# Fitting a minibinder to a loop-rich face of flavodoxin

The surface we are looking at belongs to flavodoxin, a small electron-carrying protein. Several loops and a short helical stretch meet there, presenting aromatic and aliphatic side chains with charged ones nearby. A 93-residue minibinder covered this patch, mainly with its first and third helices.

The target: MSKIGIIFVSVHHENTLKVLQAMKDEVELDLIPINYVKSADLSQYDYLGFASGVYYNKLSNALMKQIKNLDLSNKKTFIVYTCGSHYKKYEAEAEEILKTKSTYLGTYYCRGYDTFGPLKLIGGIARKHPSIKDIRLAQAFITDIILR

The starting binder: ESPKDRIARYIRQALGYAQQDDEKSKKEFVKNLKDLIKFMKEIGLKNADEVLIQHLVSIEKISKDYGEIYIKVVAENTGLSEEEIRRRAKKAQ

Predicted complex (target, then binder):
Amino acid sequence: MSKIGIIFVSVHHENTLKVLQAMKDEVELDLIPINYVKSADLSQYDYLGFASGVYYNKLSNALMKQIKNLDLSNKKTFIVYTCGSHYKKYEAEAEEILKTKSTYLGTYYCRGYDTFGPLKLIGGIARKHPSIKDIRLAQAFITDIILR
Amino acid sequence: ESPKDRIARYIRQALGYAQQDDEKSKKEFVKNLKDLIKFMKEIGLKNADEVLIQHLVSIEKISKDYGEIYIKVVAENTGLSEEEIRRRAKKAQ
């Protein structure tokens, strides 16, 4: 039986965690907080997901460090992220790395409620995200991933 | 793109530029910040100064050099003095 682990960082309004929990409700998988990666047995997983929000205009530095340093040979990998607005391809660097060291399967992203710093003073953006539609699309994504 | 989404884009782009230490990034940072100030004036944002002060707090966490560039640009493009900007940013931390 294929096993799925998702290594994650979720800070802002738990946007990323909400998406990941919705995936876990649909498919059996383990959620691995970034600070527990050192103590986790990653060898048990056929699939490894990497998930974070967008912080300071990029994916989490801690997540990127794991993507760069982990041995991902024989792993099927994917990316999940949330952002306040999607005006660039935030996964570009991670995608390049994962393509060279694993079987990279793709990325899912959606918007999430964002009150970072000065944005709080204008009431935030993406207040209604992740939406019900975003959640259903996330569940469709992970269901498709496990068939590959 | 809504006005709030556009302000957010300017803010995040500036955070991206502030993480790079080359002259092209500094020029893009200045242009981006001037565009943000102009846009907030165009839409009549009442708390634009407060937004700019909080934005400086975020920039300074990344780069002191970009913080200094930021202060100069804001002082040149608003009614705030450099002294007032520094004072309000320190208080906002």
């Amino acid at each position: 039986m294929s096993k799925i682990g998702i290594i994650f960082v979720s800070v802002h309004h738990e946007n990323t965690l909400k998406v990941l929990q919705a995936m876990k409700d649909e498919v059996e998988l383990d959620l691995i907080p970034i600070n527990y990666v050192k103590s986790a047995d990653l060898s048990q997983y056929d699939y490894l997901g990497f998930a974070s929000g967008v912080y300071y205009n990029k994916l989490s530095n801690a997540l990127m460090k794991q993507i760069k340093n982990l041995d991902l040979s024989n792993k099927k990998t994917f990316i999940v992220y949330t952002c306040g607005s999607h005006y660039k391809k935030y996964e570009a660097e991670a995608e390049e790395i994962l393509k060279t060291k694993s079987t990279y399967l793709g990325t899912y992203y959606c918007r999430g409620y964002d009150t970072f710093g000065p944005l709080k003073l204008i009431g935030g953006i993406a207040r209604k995200h992740p939406s019900i539609k975003d959640i259903r699309l996330a569940q469709a994504f992970i269901t498709d991933i496990i068939l590959r | 793109e809504s006005p709030k989404d556009r302000i957010a884009r300017y803010i995040r782009q500036a955070l991206g530029y502030a993480q790079q230490d080359d002259e092209k990034s500094k020029k893009e940072f200045v242009k981006n910040l001037k565009d943000l100030i102009k846009f907030m004036k165009e839409i009549g944002l009442k708390n634009a100064d407060e937004v700019l002060i909080q934005h400086l707090v975020s920039i300074e966490k990344i780069s002191k050099d970009y913080g200094e560039i930021y202060i100069k640009v804001v002082a040149e493009n608003t009614g705030l003095s450099e002294e007032e900007i520094r004072r309000r940013a320190k208080k906002a931390q």

Every structure and outcome here came from computation, and no binding was measured at the bench. Each candidate was built on the best design so far, the working design, and compared with it. Substitutions were always in the binder.

## Q to K at position 20

We begin on helix 1, where Q20 had no steady contact with the target. The substitution was predicted to be harmless, and was not kept. Lysine found no partner either, while binder Q54 lost its packing against target G117.

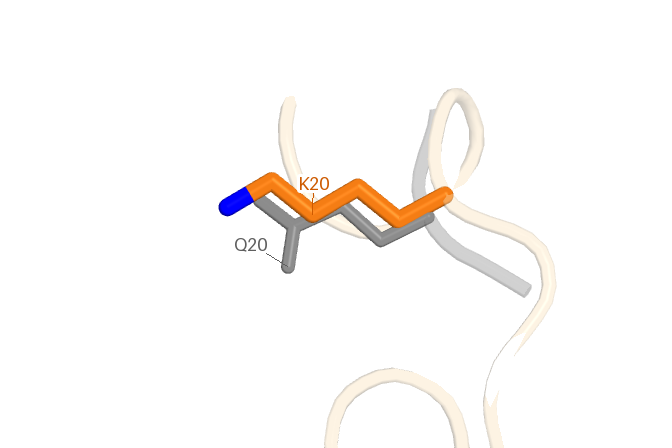
Q to K at position 20, with no target residue near enough to draw; close-ups show old side chains in gray, new ones in orange and target residues in blue. Throughout, dashed lines are the polar contacts of just the one model drawn; a bond that most other predictions lack is treated as absent in the text.

## D to N at position 49

D49, on helix 3, also lacked a stable partner. Removing its charge left the ranking about level, and the working design stood. Asparagine likewise stayed clear of the target.

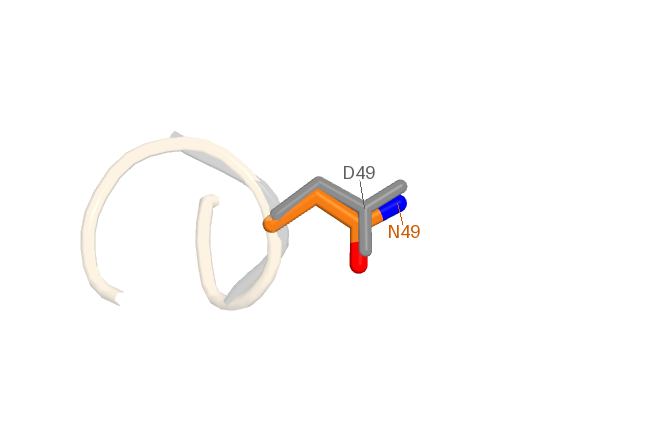
D to N at position 49, with no target residue close enough to show.

## R to K at position 12

R12, on helix 1, packed against target Y87 and formed a salt bridge with target D114. This candidate ranked better and became the working design. Lysine preserved both interactions and added backbone hydrogen bonds with target N57 and Y87. Perhaps arginine's broad, forked tip had suited this site less well.

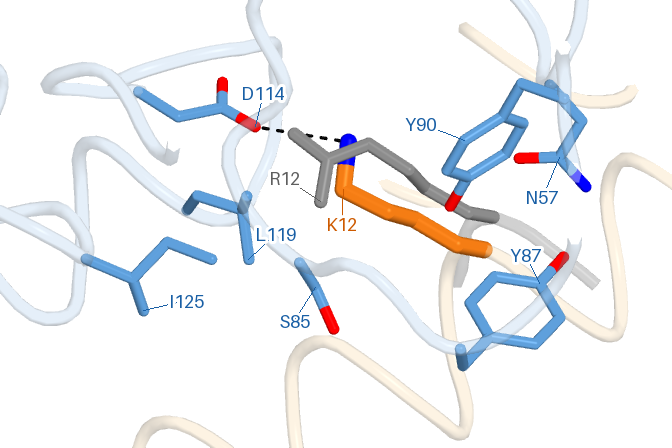
R to K at position 12, among target residues including N57, Y87 and D114.

## D to V at position 5, I to L at 11, L to F at 15, V to H at 51

Binder D5 formed a salt bridge with target R111. I11 rested on target P118, L15 on Y56 and F116, and V51 on L121. Together the substitutions were predicted to be very harmful, and were discarded. The binder could no longer be placed with confidence, leaving no reliable contacts to read. Losing a charge pair while reshaping hydrophobic contacts may have been too much.

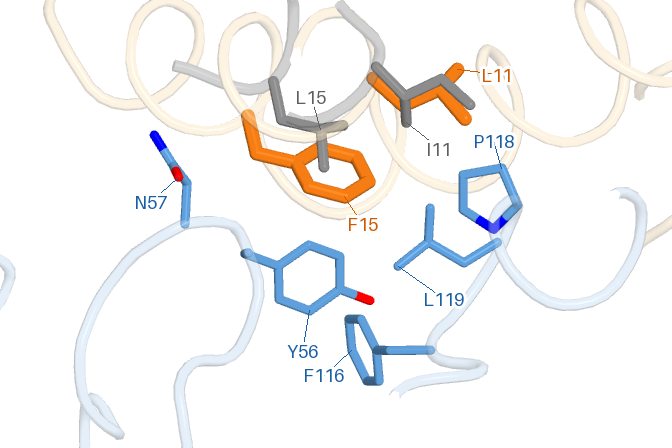
L to F at position 15 and I to L at 11, near target Y56, F116 and P118.

## S to A at position 58

On helix 3, S58 lay against target F116. Alanine ranked about the same and was not adopted. It still packed on that ring, suggesting the hydroxyl was dispensable. Elsewhere, binder Q13 lost its backbone hydrogen bond with target Y87.

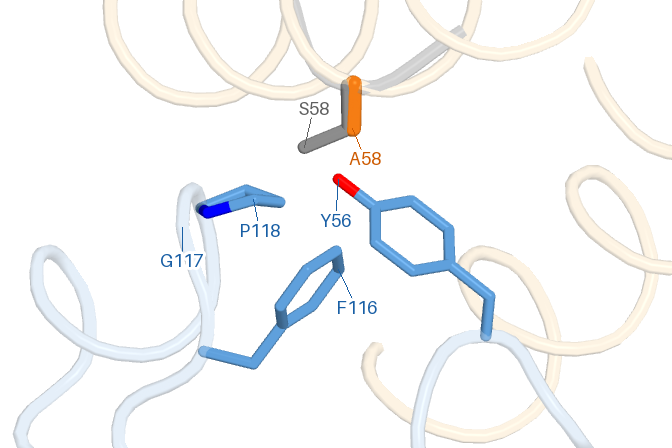
S to A at position 58, beside target Y56, F116, G117 and P118.

## E to S at position 83

E83 sat on helix 5, with no lasting target contact. Serine was predicted to be harmless, and the working design stayed put. The new residue was equally uninvolved in the interface.

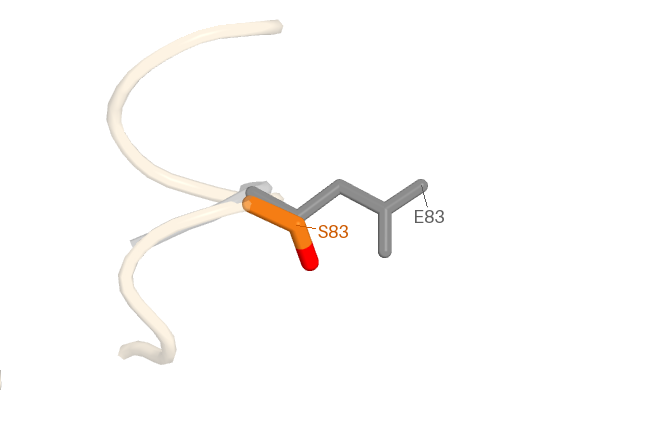
E to S at position 83, with no target residue in drawing range.

## K to S at position 61

K61, on helix 3, only grazed target Y56. The ranking hardly moved, so lysine remained. Serine brushed the same ring, which suggests that the long, charged side chain had contributed little.

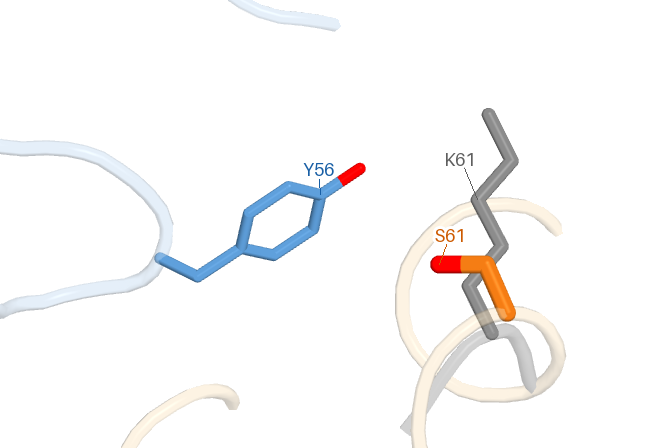
K to S at position 61, near target Y56.

## I to E at position 7, R to F at 9, Q to E at 13, S to A at 58

Binder I7 packed on target I122, and S58 on target F116. R9 and Q13 both leaned on target Y87, Q13 with a backbone hydrogen bond too. The combination ranked far worse and was dropped.

The packing partners persisted, but positions 12 and 13 both lost their backbone hydrogen bonds with Y87. Glutamate against hydrophobic I122 is a plausible problem, since shielding a charge from water is costly. Only the alanine had been tested alone, so we cannot single out a culprit.

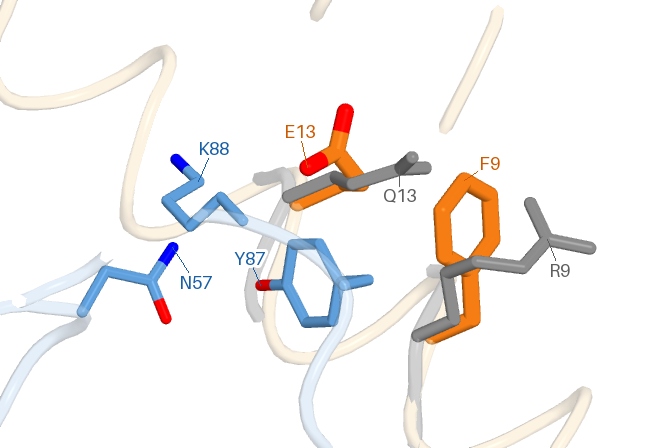
Q to E at position 13 and R to F at 9, near target N57, Y87 and K88.

## Q to I at position 13

Here Q13, with its packing and backbone hydrogen bond to target Y87, changed alone. Isoleucine proved harmless in the prediction but was not retained. The packing survived and the bond disappeared, so that bond was probably not essential.

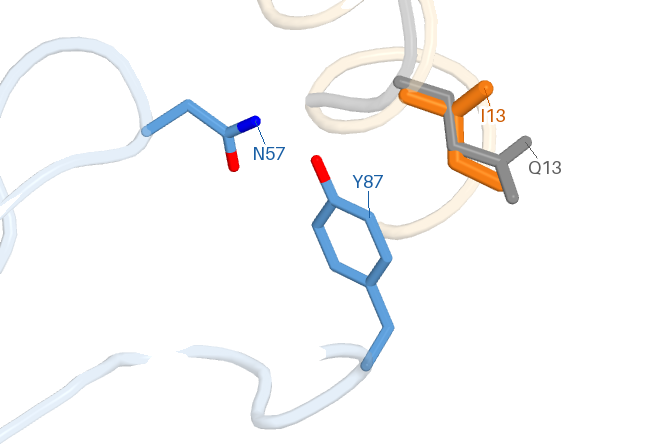
Q to I at position 13, beside target N57 and Y87.

## K to Y at position 12, V to I at 30, N to T at 47, S to A at 58

Binder K12 engaged target N57, Y87 and D114, while V30, on helix 2, had no steady contact. Loop residue N47 hydrogen-bonded to the backbone of target L121, and S58 touched target F116. This set was predicted to be helpful, and all four substitutions entered the working design.

Y12 kept the backbone bonds and Y87 packing, traded the salt bridge for a hydrogen bond to D114, and added packing on target S85, F116 and L119. T47 preserved its predecessor's bond, I30 made no contact, and A58 only skimmed target Y56 and F116. Binder E50 gained packing on L121, while Q13 lost its backbone bond.

Tyrosine offers a ring for hydrophobic neighbours and a hydroxyl for polar ones. That makes it an attractive explanation, although it was never tested alone.

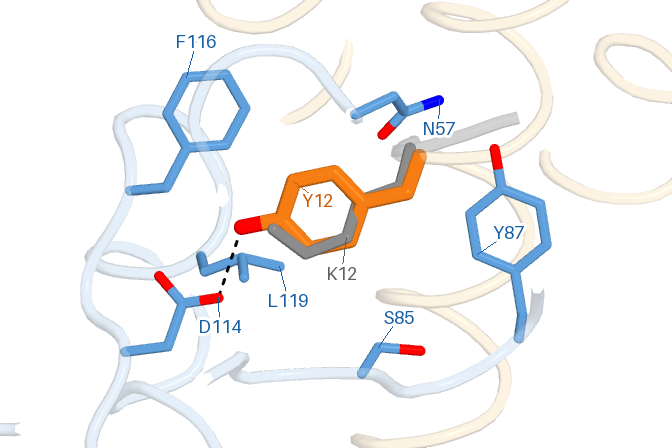
K to Y at position 12, amid target N57, S85, Y87, D114, F116 and L119.

## D to L at position 5

Now back to D5 on helix 1, and its salt bridge with target R111. With leucine there, the candidate ranked worse and was set aside. L5 packed on target I125, but the bridge was gone, and binder Y12 lost contact with target S85. The added hydrophobic contact apparently could not replace the charge pair.

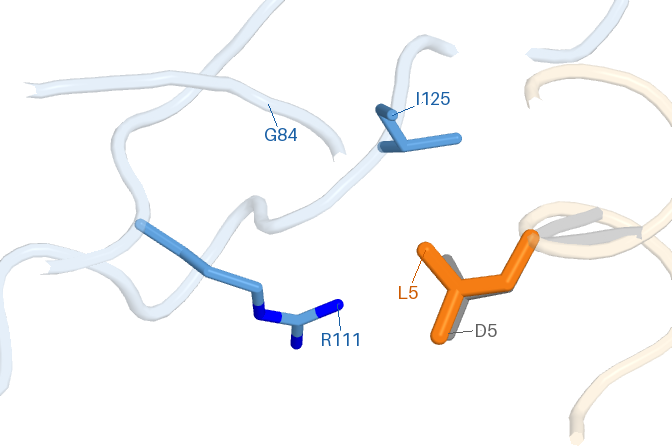
D to L at position 5, near target G84, R111 and I125.

## Q to E at position 13, L to K at 15, A to L at 58, K to R at 61

Binder Q13 packed on target Y87, and L15 on target Y56 and F116. A58 lightly touched those last two rings, and K61 grazed Y56. The prediction was strongly harmful, and nothing was carried forward.

E13 stayed on Y87, but K15 only brushed target N57 and F116. L58 packed on F116 and P118, and R61 lost touch. Binder Y12, T47 and H55 lost contacts with target F116, L121 and P118, respectively. Charge and bulk beside the aromatic rings may have unsettled the interface, though their effects cannot be separated.

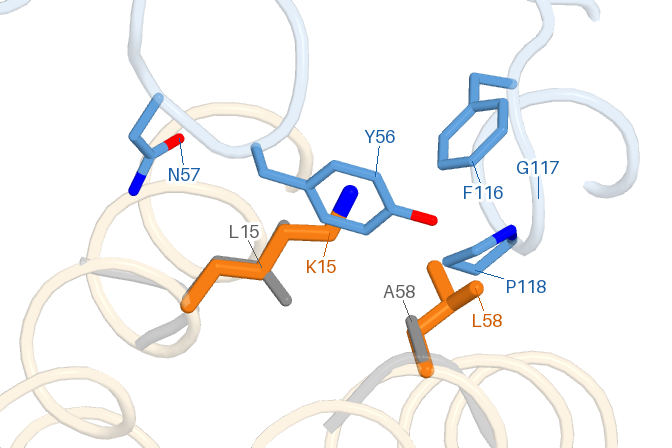
L to K at position 15 and A to L at 58, near target Y56, N57, F116 and P118.

## Q to M at position 13, Y to D at 17, G to K at 44, T to N at 47

Binder Q13 rested on target Y87, and T47 bonded to the backbone of target L121. Neither Y17 nor G44 had a steady partner. This candidate finished about level, leaving the working design unchanged.

M13 and N47 maintained those contacts, and D17 and K44 made none. Binder Y12 lost its bond with target N57, and E50 its packing on L121. Positions 13 and 47 seemed accommodating, although opposing effects could have cancelled.

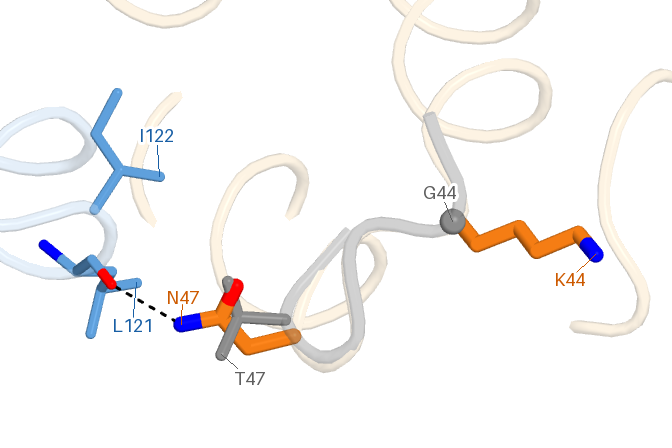
T to N at position 47 and G to K at 44, with target L121 and I122.

## R to Y at position 9, L to F at 15, Q to G at 19, Q to S at 54

Binder R9 packed on target Y87, L15 on Y56 and F116, and Q54 on P118 and L121. Q19 hydrogen-bonded to the backbone of target Y56. The candidate ranked far worse and was abandoned.

Y9 and F15 kept their partners, but G19 lost its bond and S54 retained only P118. Binder Y12 came away from target S85 and F116, and Q13 from Y87. Larger rings may have displaced helix 1, and glycine may have loosened it, but neither idea was tested separately.

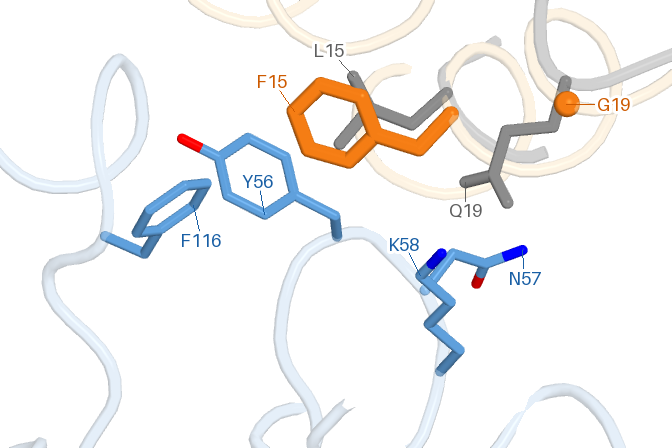
L to F at position 15 and Q to G at 19, beside target Y56, N57, K58 and F116.

## G to K at position 44

G44 lay in a binder loop, without a steady target contact. Taken alone, the substitution was predicted to be helpful, and it joined the working design. Lysine itself found no partner, yet binder I11 gained packing on target F116, and A58 settled against Y56 and F116. An indirect effect through the loop is possible, but the contacts do not reveal how.

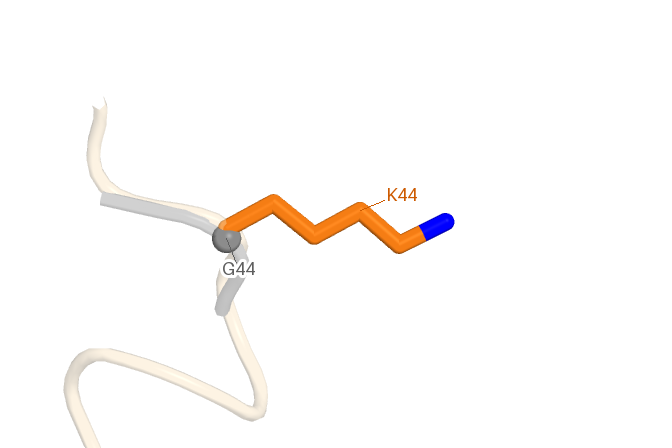
G to K at position 44, with no target residue close enough to appear.

## The final design

That candidate was the best overall, ranking far better than the start, with a confidently predicted interface. It carried Y12, I30, K44, T47 and A58.

Its sequence: ESPKDRIARYIYQALGYAQQDDEKSKKEFIKNLKDLIKFMKEIKLKTADEVLIQHLVAIEKISKDYGEIYIKVVAENTGLSEEEIRRRAKKAQ

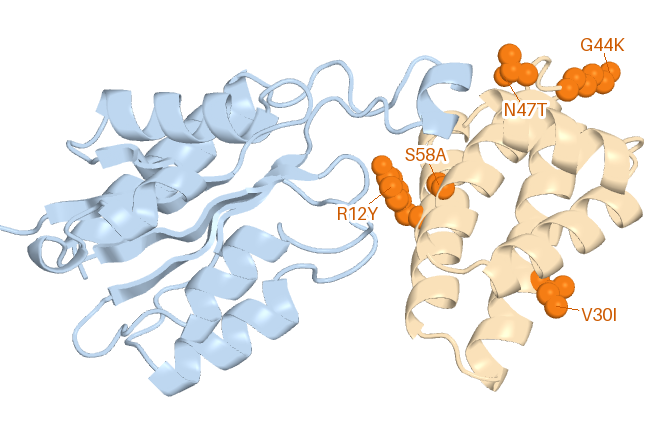
The final complex, with the target pale blue, the binder pale orange and side chains that differ from the start as orange spheres.

## What this target wants

The predictions favored hydrophobic coverage with well-placed polar partners. Binder I7, A8, I11, L15, L45, V51 and I62 covered target Y56, F116 and the stretch from P118 to I125. Y12 combined broad packing with a hydrogen bond to target D114, and acidic D5 paired with target R111. Binder K4, Q19 and T47 hydrogen-bonded to the target's backbone.

Small residues suited binder position 58, and position 13 accepted glutamine, isoleucine or methionine. Lysine was favored at 44, for unclear reasons.

The clearest thing to avoid was trading the acid at position 5 for a hydrophobic residue. Charges at 7, 13 or 15, aromatic rings at 9 or 15, glycine at 19 and bulk at 58 also deserve caution, though each appeared only within combinations predicted to be harmful.